# Side-chain replacements in a minibinder for a response regulator

A phenylalanine sits in a loop of the target, a response regulator from Enterobacterales, with acidic residues nearby and a serine-rich helix alongside. A 70-residue helical minibinder is modelled against this site. All structures and binding changes described here are computational predictions, not experimental observations.

Target sequence: MNILIIEDNEYKTQKIIDFISSEFPEAFISSSRSYSSGISLLSSKFFDFAIIDMSLPTFDKDAGMPSSEFRTFGGMDIAKFIKRKKLTLQYIFLTQYISFASDDKSYDLANIEKMMIEKYPENYRGCIKYDNSSIVWKEAVKELMV

Starting binder: QNLSETQRKMALAIDIFGKEEFEELFEEQKRWIAKYYEAKGDKKAAKKVKKGELDDEVLKLILNQILKYQ

Predicted complex (target, then binder):
Amino acid sequence: MNILIIEDNEYKTQKIIDFISSEFPEAFISSSRSYSSGISLLSSKFFDFAIIDMSLPTFDKDAGMPSSEFRTFGGMDIAKFIKRKKLTLQYIFLTQYISFASDDKSYDLANIEKMMIEKYPENYRGCIKYDNSSIVWKEAVKELMV
Amino acid sequence: QNLSETQRKMALAIDIFGKEEFEELFEEQKRWIAKYYEAKGDKKAAKKVKKGELDDEVLKLILNQILKYQ
């Protein structure tokens, strides 16, 4: 099983890797830290499943360079790409936030779920809240990967 | 027929992201590089980048960041 993690936070990325390696010891795990590098990987390699953060920087941060701008819905932009290219991988969102603001609008997780089912139902499997202090997300992720 | 490496990378980025999205990514990179030059105190280079006056080295930098895993 080839798994992609798209997540800019190193600590969270390592926690996801540790969990997946424990539950699926034969999985091959790749990771990227931005919207653009995530799409670049999806274009060049085959994946069965992806775990995608909702808010992502547009580009990877290089050492000694300023951070790029952030996409509040970078994960949904990746979902749009997956549909446009007709990729077959399944994916979930794993996010620390339960609400998102863009321009004049606010979205909660229920709003995101409804939008994803309406726009990108083919490959989308769910949106899970990540919490550093809880293991609840692990059980939810495991259930959606099977 | 004899496309430069930069022209080939641009065509690849457009194929991957689509023209509209590539143009957005390119503009975002120009803003980022202009900030980089400003932080280094090179106001002339920063102004040139903001105007879209890019030499081959800056173009390569932008395209490599957009195409990181290609």

The phenylalanine is target F59. Binder helices 2 and 4 meet its loop, helix 1 reaches target R84 and K85, and the binder's tail lies along target S37, S40 and L41. Each mutant carries replacements chosen by a script and is compared with the reference, the best design so far, from which it is made.

## R31Q

Problem: How does R31Q rate as a change to binding?

Solution: Harmful, the model predicts. R31, on binder helix 2, forms a salt bridge with target E69, whereas glutamine finds no lasting partner. Binder E28 also loses its packing against E69. A shorter, neutral side chain probably cannot stand in for the charge pair. The starting design remains the reference.

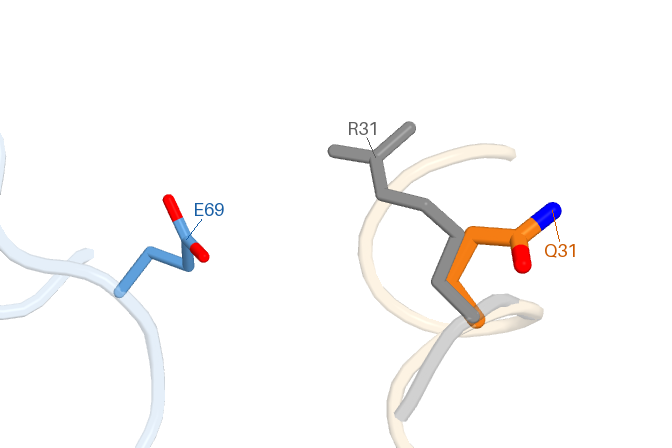
R31Q beside target E69, with the old side chain gray, the new one orange and the target's residues blue. The close-ups each come from a single predicted structure, whose polar contacts are dashed; the text counts only contacts that most of the models share.

## W32R

Problem: If we introduce W32R, does binding go down?

Solution: No, predicted binding goes up. The tryptophan on helix 2 rests against target M65 and P66 and hydrogen-bonds to the P66 backbone. Arginine keeps that bond and the M65 contact while reaching target F59 and S68, and binder K35 settles against P66. A long, flexible side chain may follow this loop better than a rigid ring. W32R is carried forward.

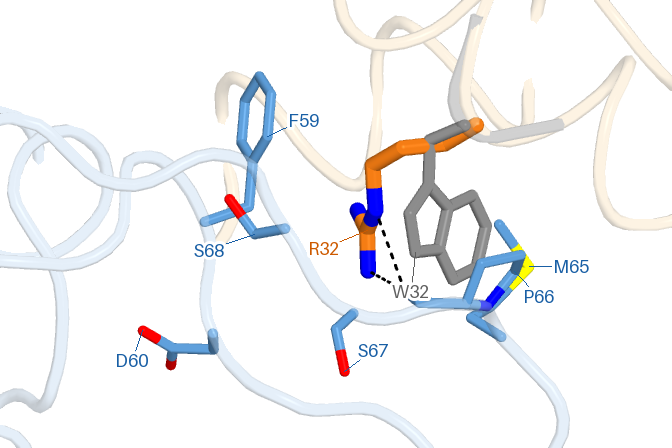
W32R among target F59, M65, P66 and S68.

## E28S

Problem: Is the E28S mutant an improvement over the reference?

Solution: No, it is predicted to be on par. E28, on helix 2, hydrogen-bonds to target T58 and the E69 backbone, but puts its negative charge near that of E69. Serine gives up T58, still touches target F59 and hydrogen-bonds to E69. Lost contacts and relieved repulsion may cancel. The reference is unchanged.

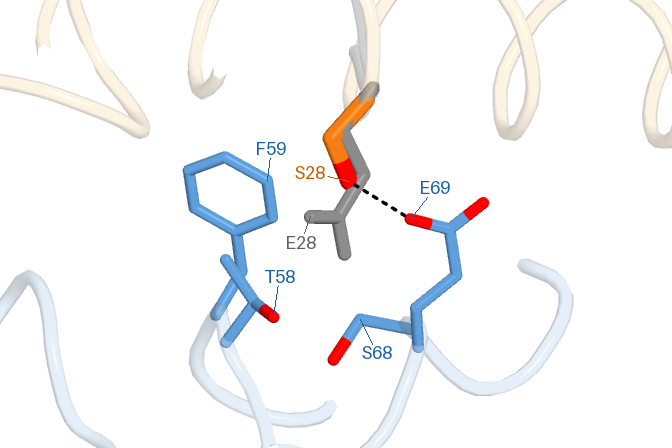
E28S with target T58, F59 and E69.

## Q65E

Problem: Does the binder hold the target better with Q65E?

Solution: No, worse in the model. Q65, on helix 4, hydrogen-bonds to target D62, and glutamate turns this into a meeting of like charges. The binder shifts: its E20 gains salt bridges to target K80 and R84, but its D15 and I16 lose their backbone bonds to target K85 and R84. Repulsion plausibly drives the move. The mutant is set aside.

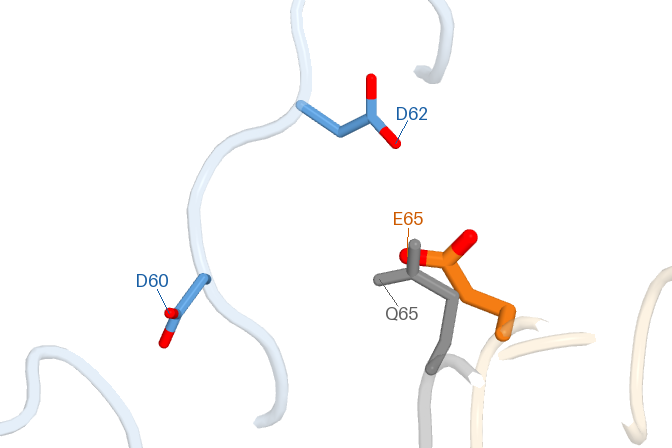
Q65E near target D60 and D62.

## E28L, R32K, I66T and Q70M

Problem: Do E28L, R32K, I66T and Q70M together bring about stronger binding?

Solution: No, predicted binding weakens sharply. In the reference, binder E28, R32 and I66 all touch target F59, and Q70 in the tail hydrogen-bonds to target S40. The mutant cannot be placed reliably, so its contacts are unknown. Disturbing several neighbours of F59 may be costly, but no single replacement can be blamed. None is kept.

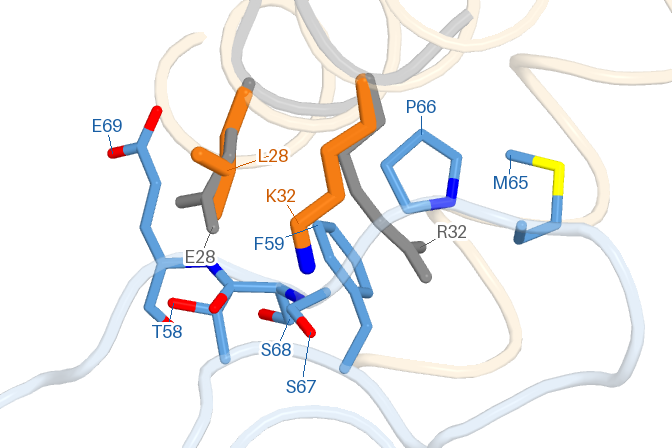
R32K and E28L, laid onto the earlier design's pose, near target T58, F59, P66 and E69.

## Y36L

Problem: Would Y36L be worth keeping for binding?

Solution: Not especially; computed binding barely changes. Tyrosine and leucine at this helix 2 position both lean on target P66. That suggests the contact needs some nonpolar surface, but neither the ring nor its hydroxyl. Y36 stays.

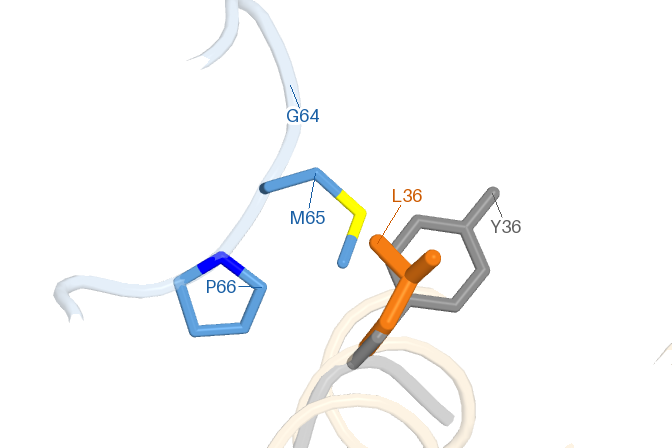
Y36L beside target G64, M65 and P66.

## I16Q, R31L, Y36F and K68A

Problem: How do I16Q, R31L, Y36F and K68A rate as a set?

Solution: Very harmful, according to the prediction. Two salt bridges disappear, from binder R31 to target E69 and from binder K68 to target D60. On helix 1, Q16 gains a hydrogen bond to target S40 but lacks the backbone bond to R84. F36 moves to target G64 and M65, and A68 touches target S37. The lost charge pairs are a likely cost, consistent with R31Q, though the effects cannot be separated. The reference stands.

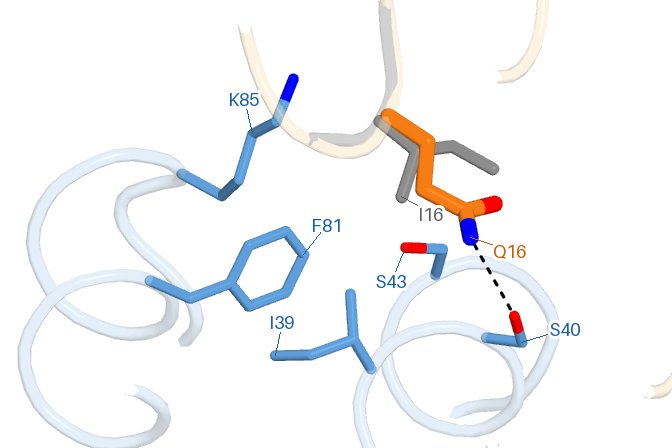
I16Q with target I39, S40, S43 and F81.

## M10E, E28S, Q29Y and Q65E

Problem: If we introduce M10E, E28S, Q29Y and Q65E, does binding go down?

Solution: No, it is predicted to rise. On helix 2, Y29 spans target F59 and M65, where glutamine reaches only F59, and S28 replaces a like-charge pairing with a hydrogen bond to target E69. Binder E65 loses the bond to target D62 and lies against F59, close to the negative D60. Position 10, on helix 1, has no stable contact either way.

The added aromatic surface is a tempting explanation, but Q29Y is not tested alone. Since E28S alone is neutral and Q65E alone is harmful, a successful set need not consist of individually helpful parts. All four replacements enter the reference.

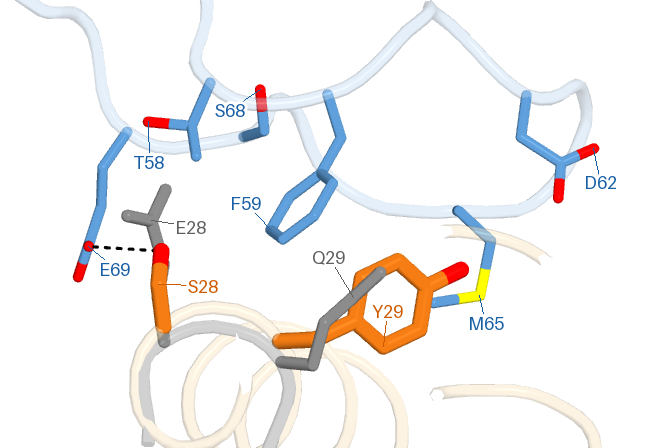
E28S and Q29Y with target F59, M65 and E69.

## F17Y, E24R, Y36V and K68Y

Problem: Is the mutant with F17Y, E24R, Y36V and K68Y an improvement?

Solution: No, it is a large predicted step backward, with no trustworthy placement on the target. In the reference, binder F17 nestles against target S36 and I39, E24 grazes target R71, Y36 covers target M65 and P66, and K68 pairs with target D60. Losing that pair and bringing a positive charge near R71 could both hurt, but the cause is unresolved. The set is dropped.

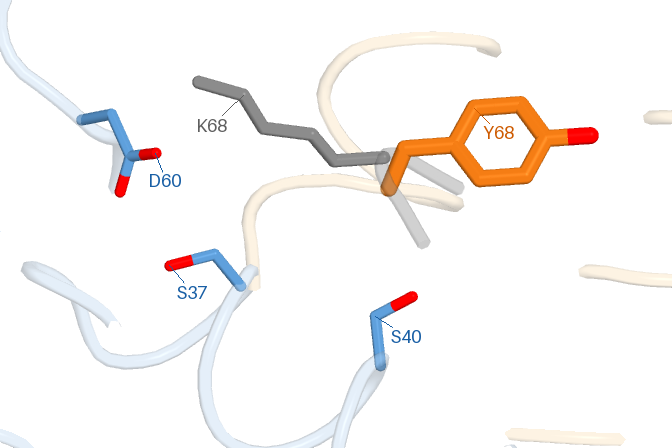
K68Y, laid onto the earlier design's pose, near target S37, S40 and D60.

## L25P

Problem: Does the binder bind better with L25P?

Solution: No, far worse by prediction. L25, on helix 2, sits against the rings of target Y35 and F59. With proline, the model finds no dependable arrangement. Proline offers less nonpolar reach and lacks the backbone NH that a helix uses, so it may damage both contact and helix. L25 stays.

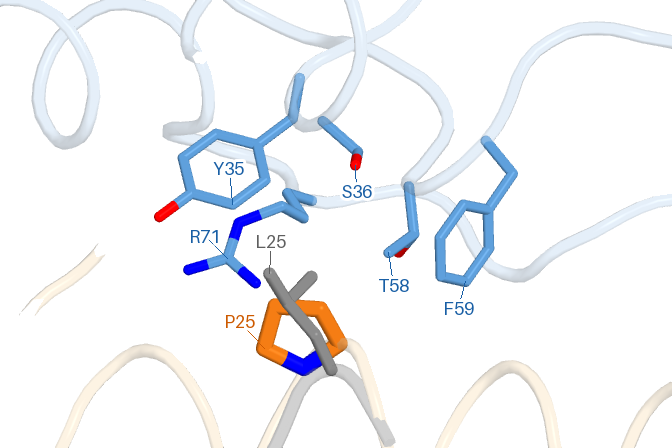
L25P with target Y35, T58 and F59.

## Y29D

Problem: Does Y29D give stronger binding than the reference?

Solution: No, modelled binding weakens greatly. Aspartate still touches target F59 but loses tyrosine's contact with M65, and binder R32 loses its bond to the target P66 backbone. A short, charged group probably suits this nonpolar patch poorly, especially in a loop that is already acidic. Y29 is retained.

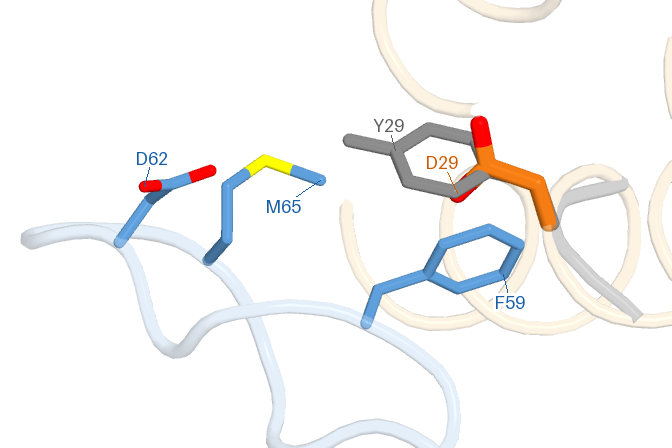
Y29D beside target F59, D62 and M65.

## I16Y, E24D, R31K and Y36M

Problem: Would I16Y, E24D, R31K and Y36M be worth adopting together?

Solution: No, predicted binding declines steeply. Y16 gives up isoleucine's contacts with target S43 and R84 for a backbone bond to K85, and binder E21 loses its hydrogen bond to target Y35. K31, though positive, does not keep the bridge to target E69. D24 gains a bridge to target R71, and M36 preserves the contacts with target M65 and P66. Extra bulk at 16 and shorter reach at 31 are both suspects. The reference is unchanged.

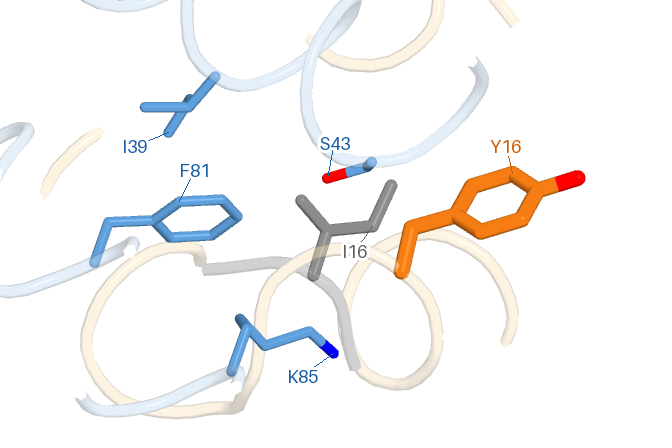
I16Y among target I39, S43, F81 and K85.

## Y69T

Problem: How does Y69T rate as a change to binding?

Solution: Strongly harmful, the model predicts. Y69, in the binder's tail, lies across target S37, S40 and L41, with backbone bonds to S40 and S44. Threonine still touches S40 and L41 and bonds to the L41 backbone, but loses S37 and both earlier bonds. The broad ring probably helps seat the tail along this helix. Y69 stays.

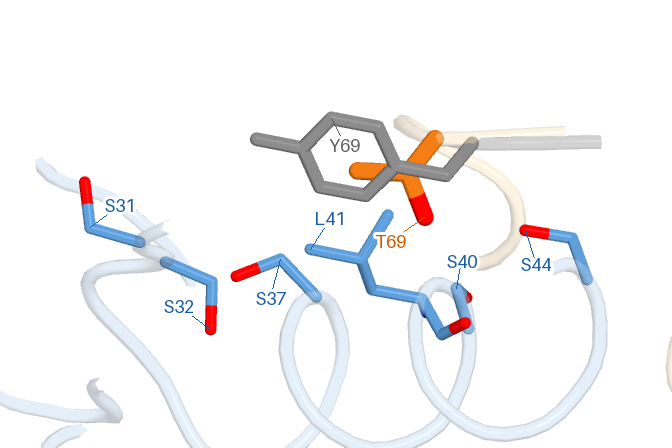
Y69T with target S37, S40, L41 and S44.

## I62F

Problem: If we introduce I62F, does binding drop?

Solution: No, computed binding goes up. I62, on helix 4, makes no persistent contact with the target, while phenylalanine reaches F59. Elsewhere, binder D15 gains a salt bridge to target K85 and binder I16 meets target F81, although a few contacts lapse, including binder Y29 with target M65. The larger ring plausibly fills spare room beside F59. I62F joins the reference.

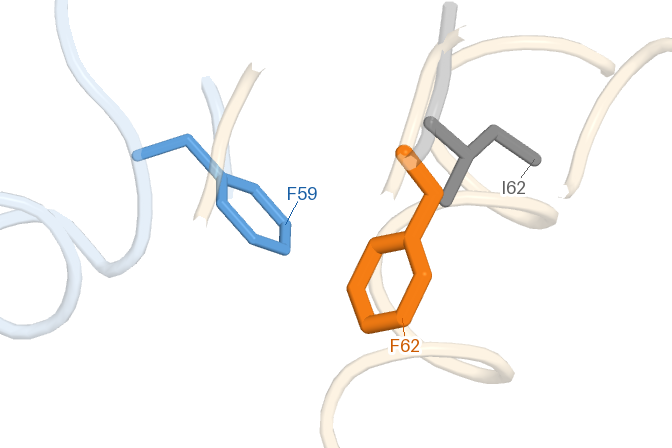
I62F next to target F59.

## R32M

Problem: Is the R32M mutant an improvement over the reference?

Solution: No, the prediction puts it level. Arginine here hydrogen-bonds to the backbone of target D60 and P66. Methionine loses those bonds but lies against target F59, P66 and S68. Set beside W32R, this suggests that length and flexibility matter more at this position than charge. R32 remains.

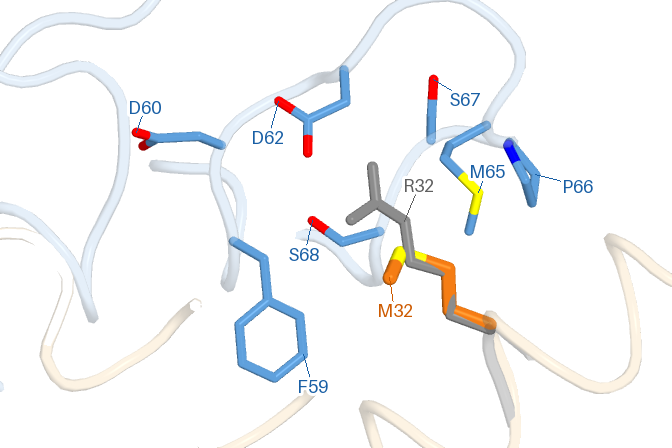
R32M among target F59, D60, P66 and S68.

## D15E

Problem: Does the binder bind better with D15E?

Solution: No, about the same in the model. Both residues, on helix 1, use their backbone to hydrogen-bond to target K85, but only aspartate adds a salt bridge. That bridge may be worth little, or a new contact between binder R32 and target P66 may offset its loss. D15 is retained.

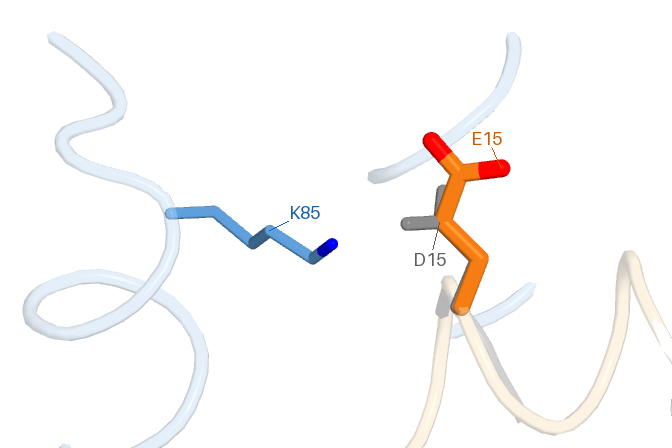
D15E beside target K85.

## L25K

Problem: Does L25K bring about stronger binding?

Solution: No, predicted binding is much weaker, and no reliable complex emerges. Lysine puts a charge where leucine meets target Y35 and F59. Because lysine is comfortable in helices, this result and L25P together point to a need for the nonpolar contact itself. L25 stays.

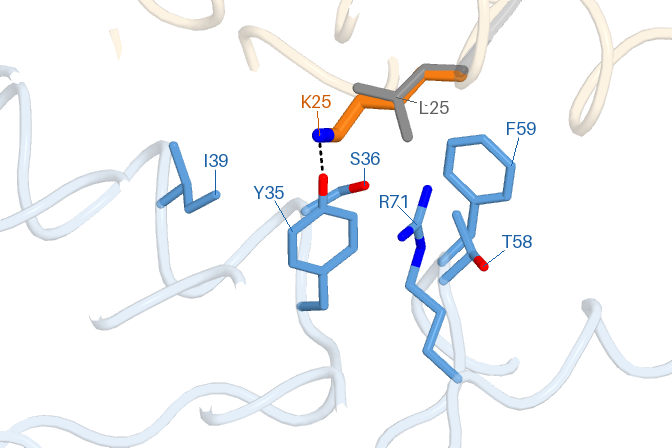
L25K with target Y35, I39, F59 and R71.

## S28Y

Problem: Would S28Y be worth keeping for binding?

Solution: No, binding is expected to decline sharply. Tyrosine keeps serine's contact with target F59 but loses the hydrogen bond to E69. Binder R31 also loses its bridge to E69, and binder K35 leaves target P66. Since both glutamate and serine fit here, the bulky ring may be pushing the loop away. The replacement is discarded.

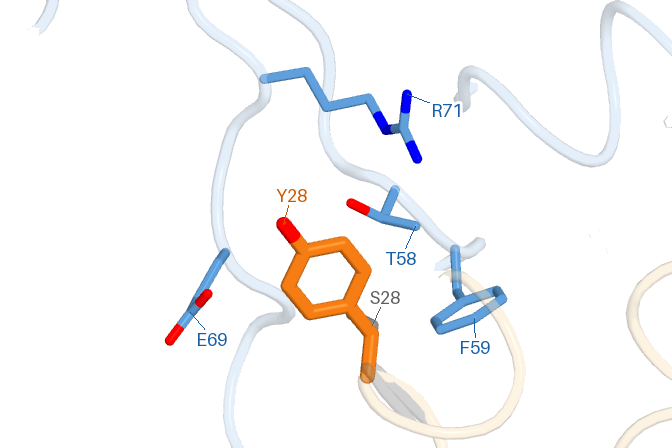
S28Y with target T58, F59, E69 and R71.

## The final design

The best design is the I62F mutant, which also carries M10E, E28S, Q29Y, W32R and Q65E. It is predicted to bind far better than the start, and its interface is modelled with confidence.

Final binder: QNLSETQRKEALAIDIFGKEEFEELFESYKRRIAKYYEAKGDKKAAKKVKKGELDDEVLKLFLNEILKYQ

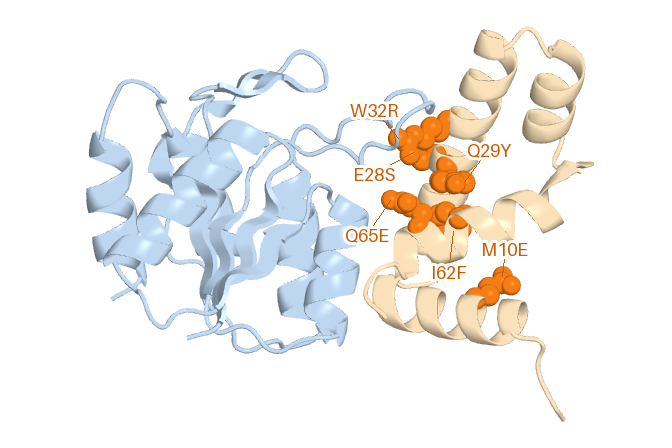
The whole final complex, with the target pale blue, the binder pale orange and the side chains that differ from the start as orange spheres.

## What this target wants from a binder

The predictions favor surrounding target F59 with nonpolar surface: leucine at binder position 25 and aromatic rings at 29 and 62, with I66 alongside. They also favor tyrosine at 69, lying along the target's serine-rich helix, and arginine at 31, paired with target E69. Position 28 accepts serine or glutamate, and position 32 suits a long, flexible side chain such as arginine or methionine.

Binder I16, F17 and K68 also line the interface, but they change only in groups, so their individual worth is uncertain. Position 15 tolerates glutamate, and position 36 tolerates leucine.

The predictions argue against proline or lysine at 25, a bulky ring at 28, aspartate at 29, threonine at 69 and loss of the salt bridge at 31. Glutamate at 65 calls for caution: it survives in the final design, but on its own, facing the target's acidic loop, it weakens predicted binding.